The target was a bacterial Ig-like domain-containing protein from Pediococcus pentosaceus.

Target sequence: PQVAGDYQVTYSYTDAYGNTASKTVTVHVVASQVSVDGHDSTIIAGPNSKWSASDNFDGGTDADGNPIDLKDVKVSGTVNPQVAGDYQVTYSYTDAYGNTASKTVTVHVVA
Starting binder, a 68-residue minibinder: MSFFEFMRRFRKHVDTLSDSEKNDLLTEVVMKDDLGMPMTIPTSEGDLPVESSKDLESGAKYLVRKLQ

Backbone model:
């Protein structure tokens, strides 16, 4: 599990004159804020109906809480807006630390 | 080397280490960052250079999380 906190690390060094000292450095760790979100929707099947991944995406955040773009999100699933059915779409984001958030939504295409 | 590829290799290497080895690496990473010095980590995928402050800081954060 991710643990937020301040963690002290102490190291020793010796200068060019042979003097040895130690120094304590703090490592600041925050809880990961990785998130993605989306919503279900309903669209009417038809020859002019269209769907894109942005239609159901509600944004997300990286490990530091900054907003992410859909281009950084892996989108799984497709929607055929001309054929009635329930279609599942999954938004997934993985940050540089290996943390992943995901959300699955349903697009209801109705006759 | 991109930051994401550095972190992938760094995480893979760290995940093979004992807690004692992780603590030793954390101390070296923090020292090198504080002193503005580069370092190189021998890994199973070859030597991994760690030359930017961003790489050192992020590596330290990852190590702290794994030691908890």
């Amino acid at each position: 599990p991710q643990v937020a906190g301040d963690y002290q690390v102490t190291y020793s060094y010796t200068d060019a004159y042979g003097n040895t000292a130690s120094k304590t450095v703090t490592v600041h760790v925050v809880a990961s804020q990785v998130s993605v979100d989306g919503h279900d929707s309903t669209i009417i099947a038809g020859p002019n109906s269209k769907w894109s991944a942005s239609d159901n995406f509600d944004g997300g955040t990286d490990a530091d809480g900054n907003p992410i773009d859909l281009k950084d999100v892996k989108v799984s699933g497709t929607v055929n807006p001309q054929v009635a059915g329930d279609y599942q779409v999954t938004y997934s984001y993985t940050d540089a630390y290996g943390n992943t958030a995901s959300k699955t939504v349903t697009v209801h295409v109705v006759a | 080397m991109s930051f994401f590829e550095f972190m992938r290799r760094f995480r893979k290497h760290v995940d093979t280490l004992s807690d004692s080895e992780k603590n030793d690496l954390l101390t070296e990473v923090v020292m090198k960052d504080d002193l503005g010095m580069p370092m190189t980590i021998p890994t199973s995928e070859g030597d991994l250079p760690v030359e930017s402050s961003k790489d050192l800081e992020s590596g330290a954060k990852y190590l702290v999380r794994k030691l908890q």

Every structure here was computed, and each change in binding was judged by how a structure prediction model rated the interface, never by a laboratory test.

The starting design was the first incumbent, the one to beat. The first design made three swaps in it: Met7Gln in helix 1, Met31Leu in helix 2 and Ala60Val in helix 3. The predicted effect was strongly negative, so the incumbent stayed. Met7 had rested on the target's Ala96 and Tyr97, Met31 on its Tyr11, and Ala60 on its Val27. The model could not place the new design reliably, so no new contacts can be read. One likely factor was Met7Gln, which put a polar side chain where a greasy one had met an alanine and a tyrosine.

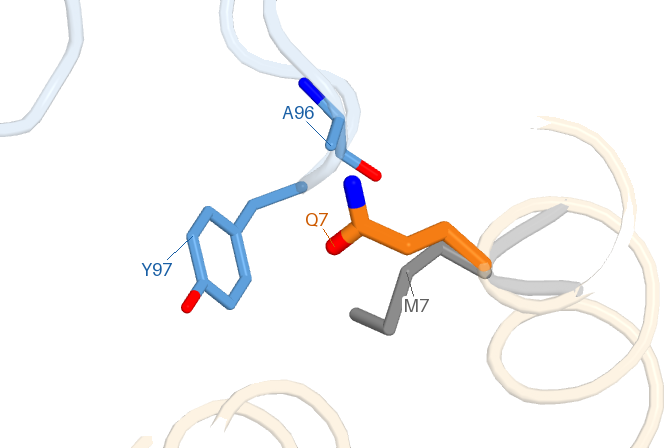
Met7Gln laid onto the earlier design's pose, with the old side chain in gray, the new one in orange and the target's Ala96 and Tyr97 in blue. In every panel, a dashed line is a polar contact in that particular model; some don't hold up in repeat predictions, and the text doesn't count them.

The next design combined Thr27Ser in helix 2 with Val64Ala and Arg65Lys in helix 3. Its predicted effect was positive, and all three swaps were carried forward. Ser27 touched the target's Val9, Thr10 and Tyr11 only lightly, where Thr27 had packed against Val9 and Tyr11. Ala64 kept Tyr7 and Val27 but gave up Val29. Lys65 lost a hydrogen bond to the backbone of the target's Val30, yet gained one to Asn99 and a contact with Gln2. Two of the three side chains became smaller, so the gain may reflect an easier fit, though the contacts alone do not settle it.

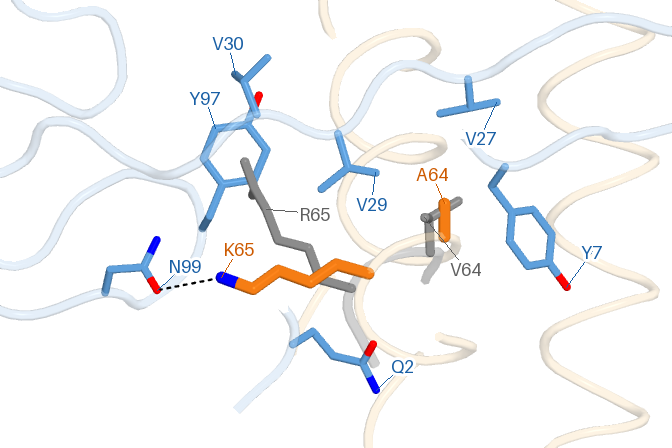
Arg65Lys and Val64Ala beside the target's Gln2, Tyr7, Val27, Val29, Val30, Tyr97 and Asn99.

Three swaps near the binder's C-terminal end followed: Lys61Arg and Lys65Arg in helix 3, and Gln68Met in the closing loop. Together they had a positive predicted effect and became part of the incumbent. Lys61 had packed on the target's Val27; Arg61 instead formed a salt bridge with Asp64 and packed on Tyr97. Arg65, the residue the starting design had here, kept the hydrogen bond to Asn99 and added one to the backbone of Tyr97. Met68 reached Val3, Gly5, Tyr7 and Val29, where Gln68 had met only Tyr7. A nonpolar side chain probably suited that mostly nonpolar patch better.

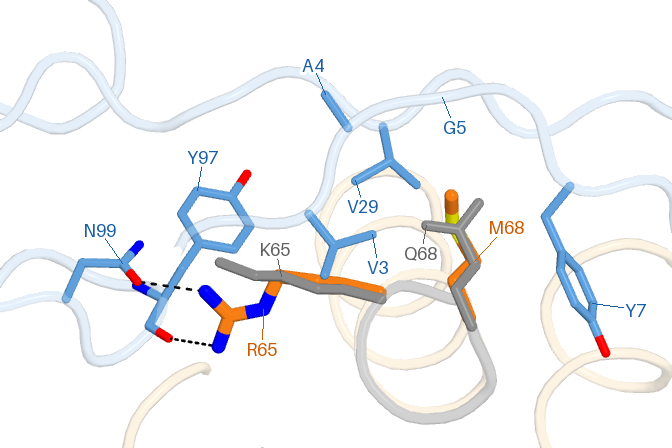
Gln68Met and Lys65Arg with the target's Val3, Ala4, Gly5, Tyr7, Val29, Tyr97 and Asn99.

Another design brought Ser27Tyr and Met31Lys, both in helix 2, and Arg61Ala in helix 3. The predicted effect was strongly negative, and none of the swaps was kept. Ser27 had made only light contact, Met31 had packed on the target's Tyr11 and Tyr13, and Arg61 had held Asp64 and Tyr97. No trustworthy pose came back. Alanine has no charge with which to pair with Asp64, which may be part of the reason.

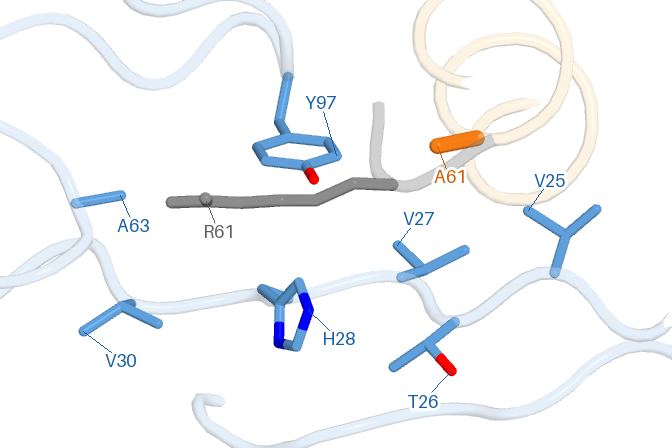
Arg61Ala near the target's Val25, Thr26, Val27, His28, Val30, Ala63 and Tyr97.

Arg11Lys in helix 1, Ser27Thr in helix 2 and Ser58Lys in helix 3 were then tried together. They were predicted to weaken binding greatly, and the incumbent stood. This time the contacts could be compared. Lys11 lost Arg11's hydrogen bond to the backbone of the target's Ala96 and only grazed Ala96, Tyr97 and Gly98. Thr27 packed on Val9 and Tyr11 again. Lys58 gave up the hydrogen bond and packing that Ser58 had shared with Tyr97, and gained a salt bridge with Asp64. That new charge pair probably did not make up for the lost hydrogen bonds.

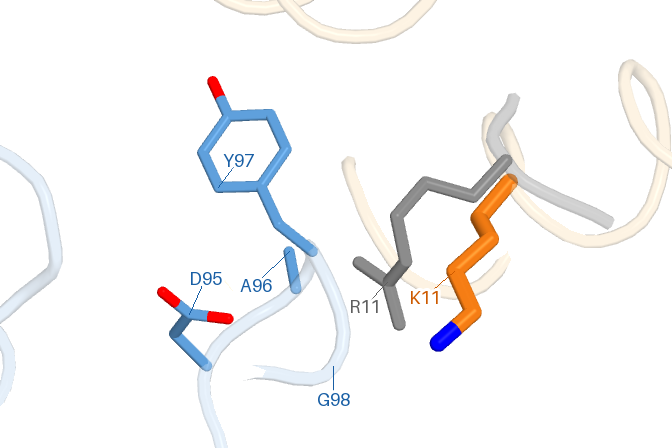
Arg11Lys beside the target's Asp95, Ala96, Tyr97 and Gly98.

The following design carried Met7Ile in helix 1, Met31Tyr in helix 2 and Ala60Met in helix 3. Its predicted effect was strongly negative, and the incumbent was unchanged. The old residues had packed on the target's Ala96 and Tyr97 (Met7), Tyr11 and Tyr13 (Met31) and Val27 (Ala60). All three replacements were still largely nonpolar, so lost greasiness is a poor explanation. Size may matter more, since Ala60Met put a much larger side chain against Val27, but no confident structure was available to check.

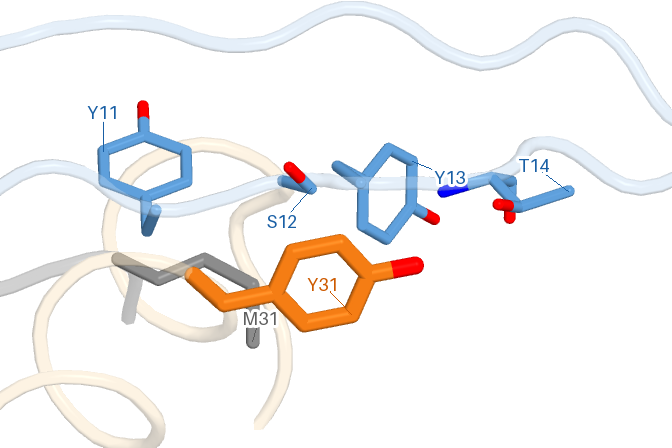
Met31Tyr laid onto the earlier design's pose, with the target's Tyr11, Ser12, Tyr13 and Thr14.

Next came Thr16Gly in helix 1, Ala64Val in helix 3 and Met68Gln in the closing loop. For this set the predicted effect was negative, and by a wide margin, so nothing was carried forward. Position 16 had no steady contact with the target before or after. Val64 regained the target's Val29 while keeping Tyr7 and Val27. Gln68 held only Tyr7, losing Val3, Gly5 and Val29, and elsewhere Asn23 lost a hydrogen bond to Tyr7. The shrunken contact at position 68 is a plausible cause, although the swaps were not separated.

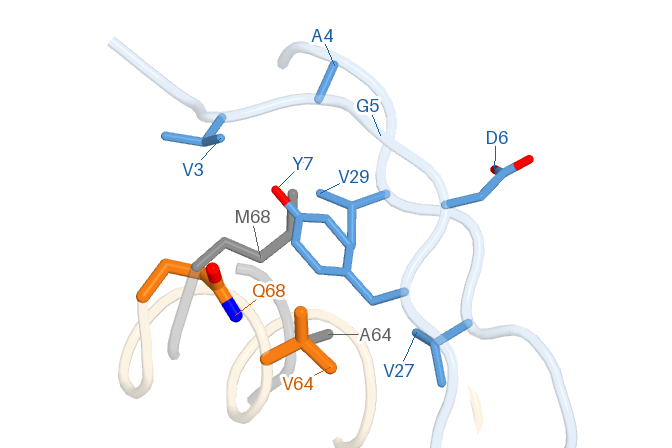
Met68Gln and Ala64Val around the target's Val3, Ala4, Gly5, Asp6, Tyr7, Val27 and Val29.

Phe4Leu in helix 1 was paired with Leu67Met in helix 3. The pair had a positive predicted effect and entered the incumbent. Phe4 had packed on the target's Asp95 and Ala96; Leu4 kept Ala96 and met Asp72 instead. Met67 stayed on Tyr7, as Leu67 had. Both positions remained nonpolar, which fits the contacts they kept. Even so, the contacts do not clearly explain the gain, because hydrogen bonds from Asn23 to Tyr7 and from Arg65 to the backbone of Tyr97 were lost.

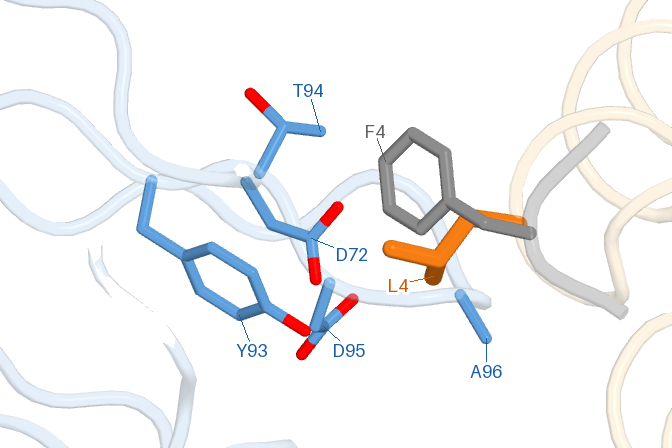
Phe4Leu with the target's Asp72, Tyr93, Thr94, Asp95 and Ala96.

One design joined Met31Thr and Leu35Met in helix 2 to Arg61Trp in helix 3. The predicted effect was strongly negative, leaving the incumbent in place. Met31 had packed on the target's Tyr11 and Leu35 on its Tyr13, while Arg61 had a salt bridge with Asp64 and a hydrogen bond to Tyr97. The replacements could not be placed with confidence. Tryptophan is large and aromatic but uncharged, so it could not have kept the salt bridge.

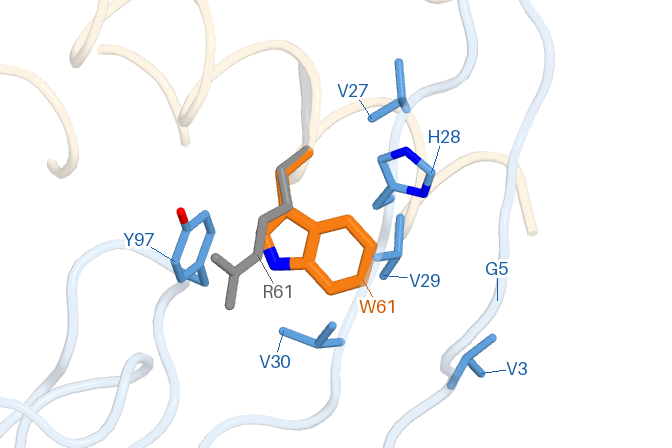
Arg61Trp laid onto the earlier design's pose, near the target's Val3, Gly5, Val27, His28, Val29, Val30 and Tyr97.

Leu4Gln and Arg11Leu in helix 1 were tested with Arg61His in helix 3. Again the predicted effect was strongly negative, and the swaps were dropped. Leu4 had packed on the target's Asp72 and Ala96. Arg11 had held the backbone of Ala96 by a hydrogen bond, and Arg61 had paired with Asp64. No reliable pose showed what replaced these contacts. Arg11Leu removed a side chain able to form that hydrogen bond, a probable part of the loss.

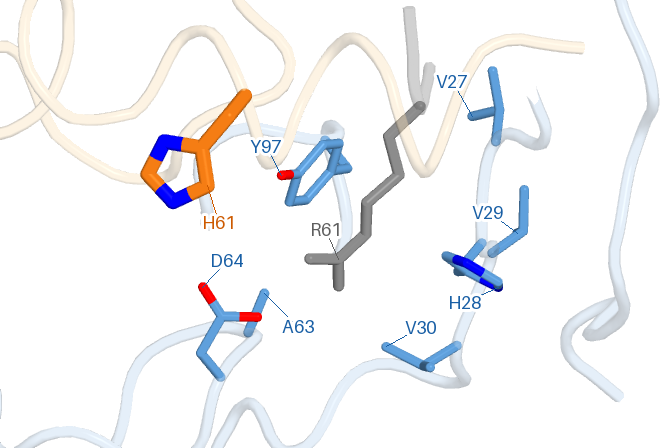
Arg61His laid onto the earlier design's pose, with the target's Val27, His28, Val29, Val30, Ala63, Asp64 and Tyr97.

Arg11Thr in helix 1 then appeared with Leu26Tyr and Val30Met in helix 2. The result was a large negative predicted effect, and the incumbent held. Besides Arg11's contacts with Ala96, Tyr97 and Gly98, the old side chains had covered the target's Tyr7 and Val9 (Leu26) and its Val9, Tyr11 and Val25 (Val30). Both helix 2 swaps added bulk, which may have crowded this surface, but the model offered no dependable pose to confirm it.

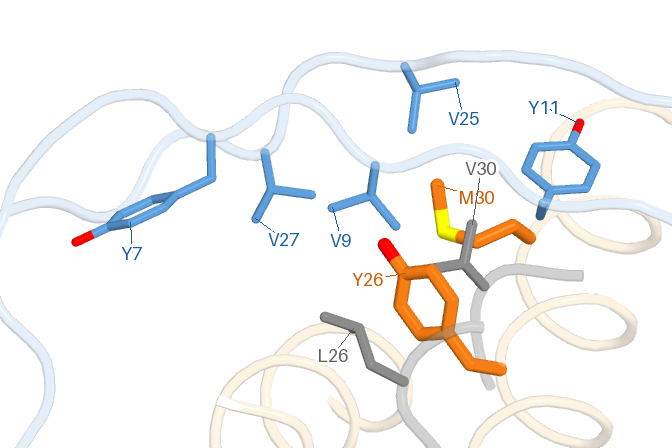
Val30Met and Leu26Tyr beside the target's Tyr7, Val9, Tyr11, Val25 and Val27.

A further design had Leu26Ile in helix 2, Met37Gln in the loop after it and Tyr62Asn in helix 3. Its predicted effect was strongly negative, so the incumbent remained. Leu26 had packed on the target's Tyr7 and Val9, and Tyr62 on its Tyr97; Met37 had no steady contact. With no confident placement, the cause stays open. Tyr62Asn, which swapped an aromatic ring for a small polar group facing a tyrosine, is one candidate.

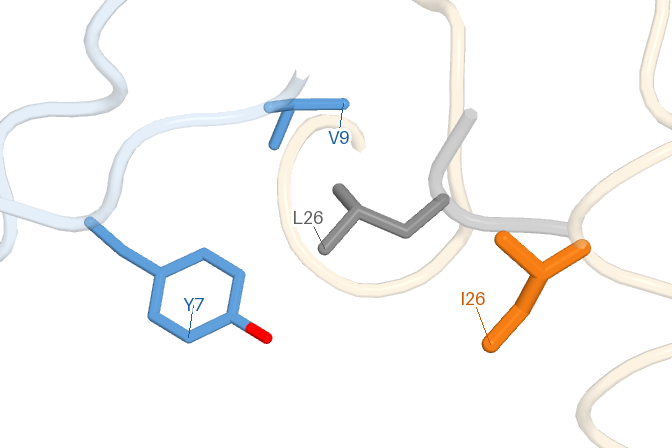
Leu26Ile laid onto the earlier design's pose, with the target's Tyr7 and Val9.

Asn23Leu in helix 2, Met37Leu in the loop and Tyr62Leu in helix 3 made up another set. It too had a strongly negative predicted effect, and no swap was retained. Asn23 had just brushed the target's Tyr7, Met37 had touched nothing steadily, and Tyr62 had packed on Tyr97. Leu62 was nonpolar but lacked the aromatic ring, which may have counted against it; the pose was too uncertain to tell.

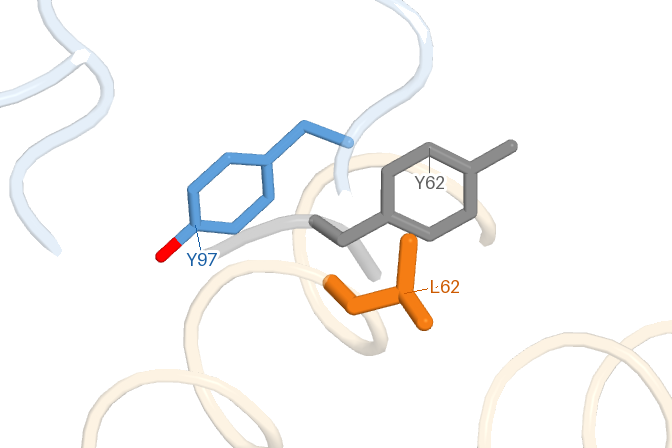
Tyr62Leu beside the target's Tyr97.

Leu35Ala in helix 2, Glu57Asn in helix 3 and Met68Asn in the closing loop came next. The predicted effect was negative and large, and the incumbent was kept. Leu35 had packed on the target's Tyr13, Glu57 had no steady contact, and Met68 had covered Val3, Gly5, Tyr7 and Val29. The new interface could not be resolved. Two nonpolar contact residues had been shortened or made polar, a likely cost.

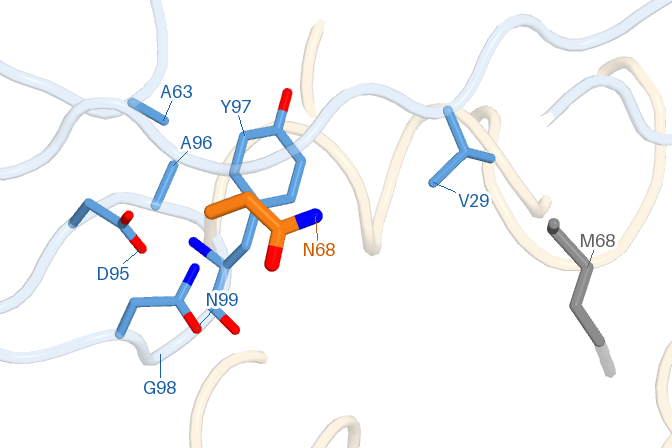
Met68Asn laid onto the earlier design's pose, with the target's Val29, Ala63, Asp95, Ala96, Tyr97, Gly98 and Asn99.

Two helix 2 swaps, Asn23Tyr and Leu26Phe, were then made together. Their predicted effect was strongly negative, and the incumbent did not change. Asn23 had lightly touched the target's Tyr7, and Leu26 had packed on Tyr7 and Val9. Both new side chains were larger and aromatic, so crowding is a reasonable guess, but no firm pose supported it.

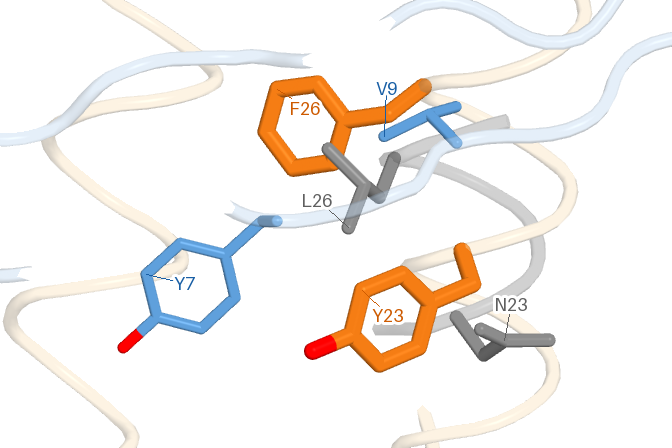
Leu26Phe and Asn23Tyr near the target's Tyr7 and Val9.

Leu35Tyr in helix 2 was combined with Arg61Val in helix 3. This pair also had a strongly negative predicted effect and was set aside. Leu35 had packed on the target's Tyr13, and Arg61 had bound Asp64 and Tyr97. The model gave no usable view of the new contacts. Valine is uncharged and could not have kept the salt bridge with Asp64.

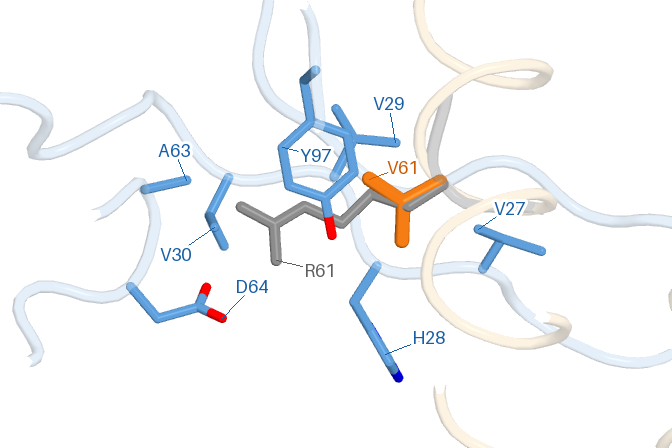
Arg61Val laid onto the earlier design's pose, with the target's Val27, His28, Val29, Val30, Ala63, Asp64 and Tyr97.

Phe3Leu in helix 1 was joined by Ala64Ile and Arg65Lys in helix 3. The predicted effect was strongly negative, and the incumbent stayed. Phe3 had packed on the target's Ala96, Ala64 on its Tyr7 and Val27, and Arg65 on its Gln2 and Val29, with a hydrogen bond to Gln2. No settled pose emerged. Isoleucine is much bulkier than alanine, which may have hurt the fit at position 64.

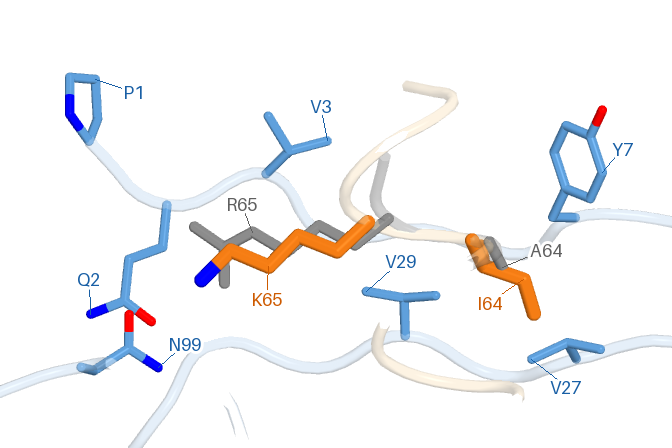
Arg65Lys and Ala64Ile laid onto the earlier design's pose, with the target's Pro1, Gln2, Val3, Tyr7, Val27, Val29 and Asn99.

The best design overall was therefore the one that introduced Phe4Leu and Leu67Met. It also carried Thr27Ser, Lys61Arg, Val64Ala and Gln68Met, with arginine back at position 65, and it was predicted to bind far better than the start.

Best design: MSFLEFMRRFRKHVDTLSDSEKNDLLSEVVMKDDLGMPMTIPTSEGDLPVESSKDLESGARYLARKMM

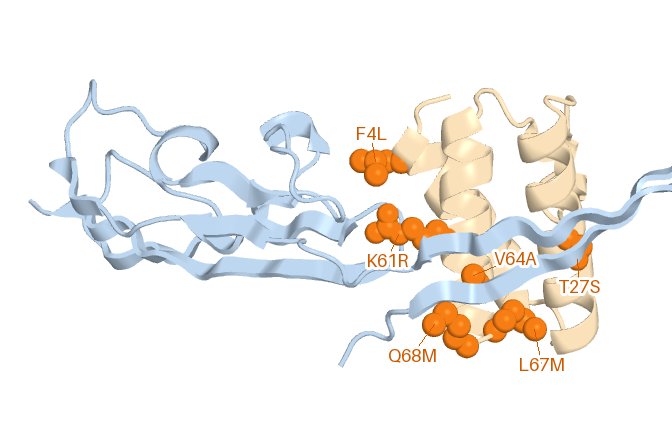
The whole complex, with the target in pale blue, the binder in pale orange and the side chains that differ from the start as orange spheres.

For this target, the predictions favored a mostly nonpolar binder face with a few well-placed polar groups. Because swaps always came in groups, each lesson about a single position is tentative.

In helix 2, Leu26, Val30, Met31 and Leu35 covered the target's Tyr7, Val9, Tyr11, Tyr13 and Val25, and every replacement tried there belonged to a losing design, even when it too was nonpolar. Met7 in helix 1 followed the same pattern. At the C-terminal end, Met68 was favored over glutamine and asparagine, and position 64 did best with small alanine rather than valine or isoleucine.

Around the target's Ala96 and Tyr97, the predictions favored Arg11, Ser58 and Tyr62. Arginine at position 61, able to pair with Asp64, was favored over alanine, tryptophan, histidine and valine. Position 65 was less clear: lysine arrived in one improved design, arginine replaced it in another, and lysine's later return came in a losing one.

The things to avoid were polar or charged replacements on the nonpolar face, added bulk at positions 60 and 64, and the loss of the arginines at 11 and 61.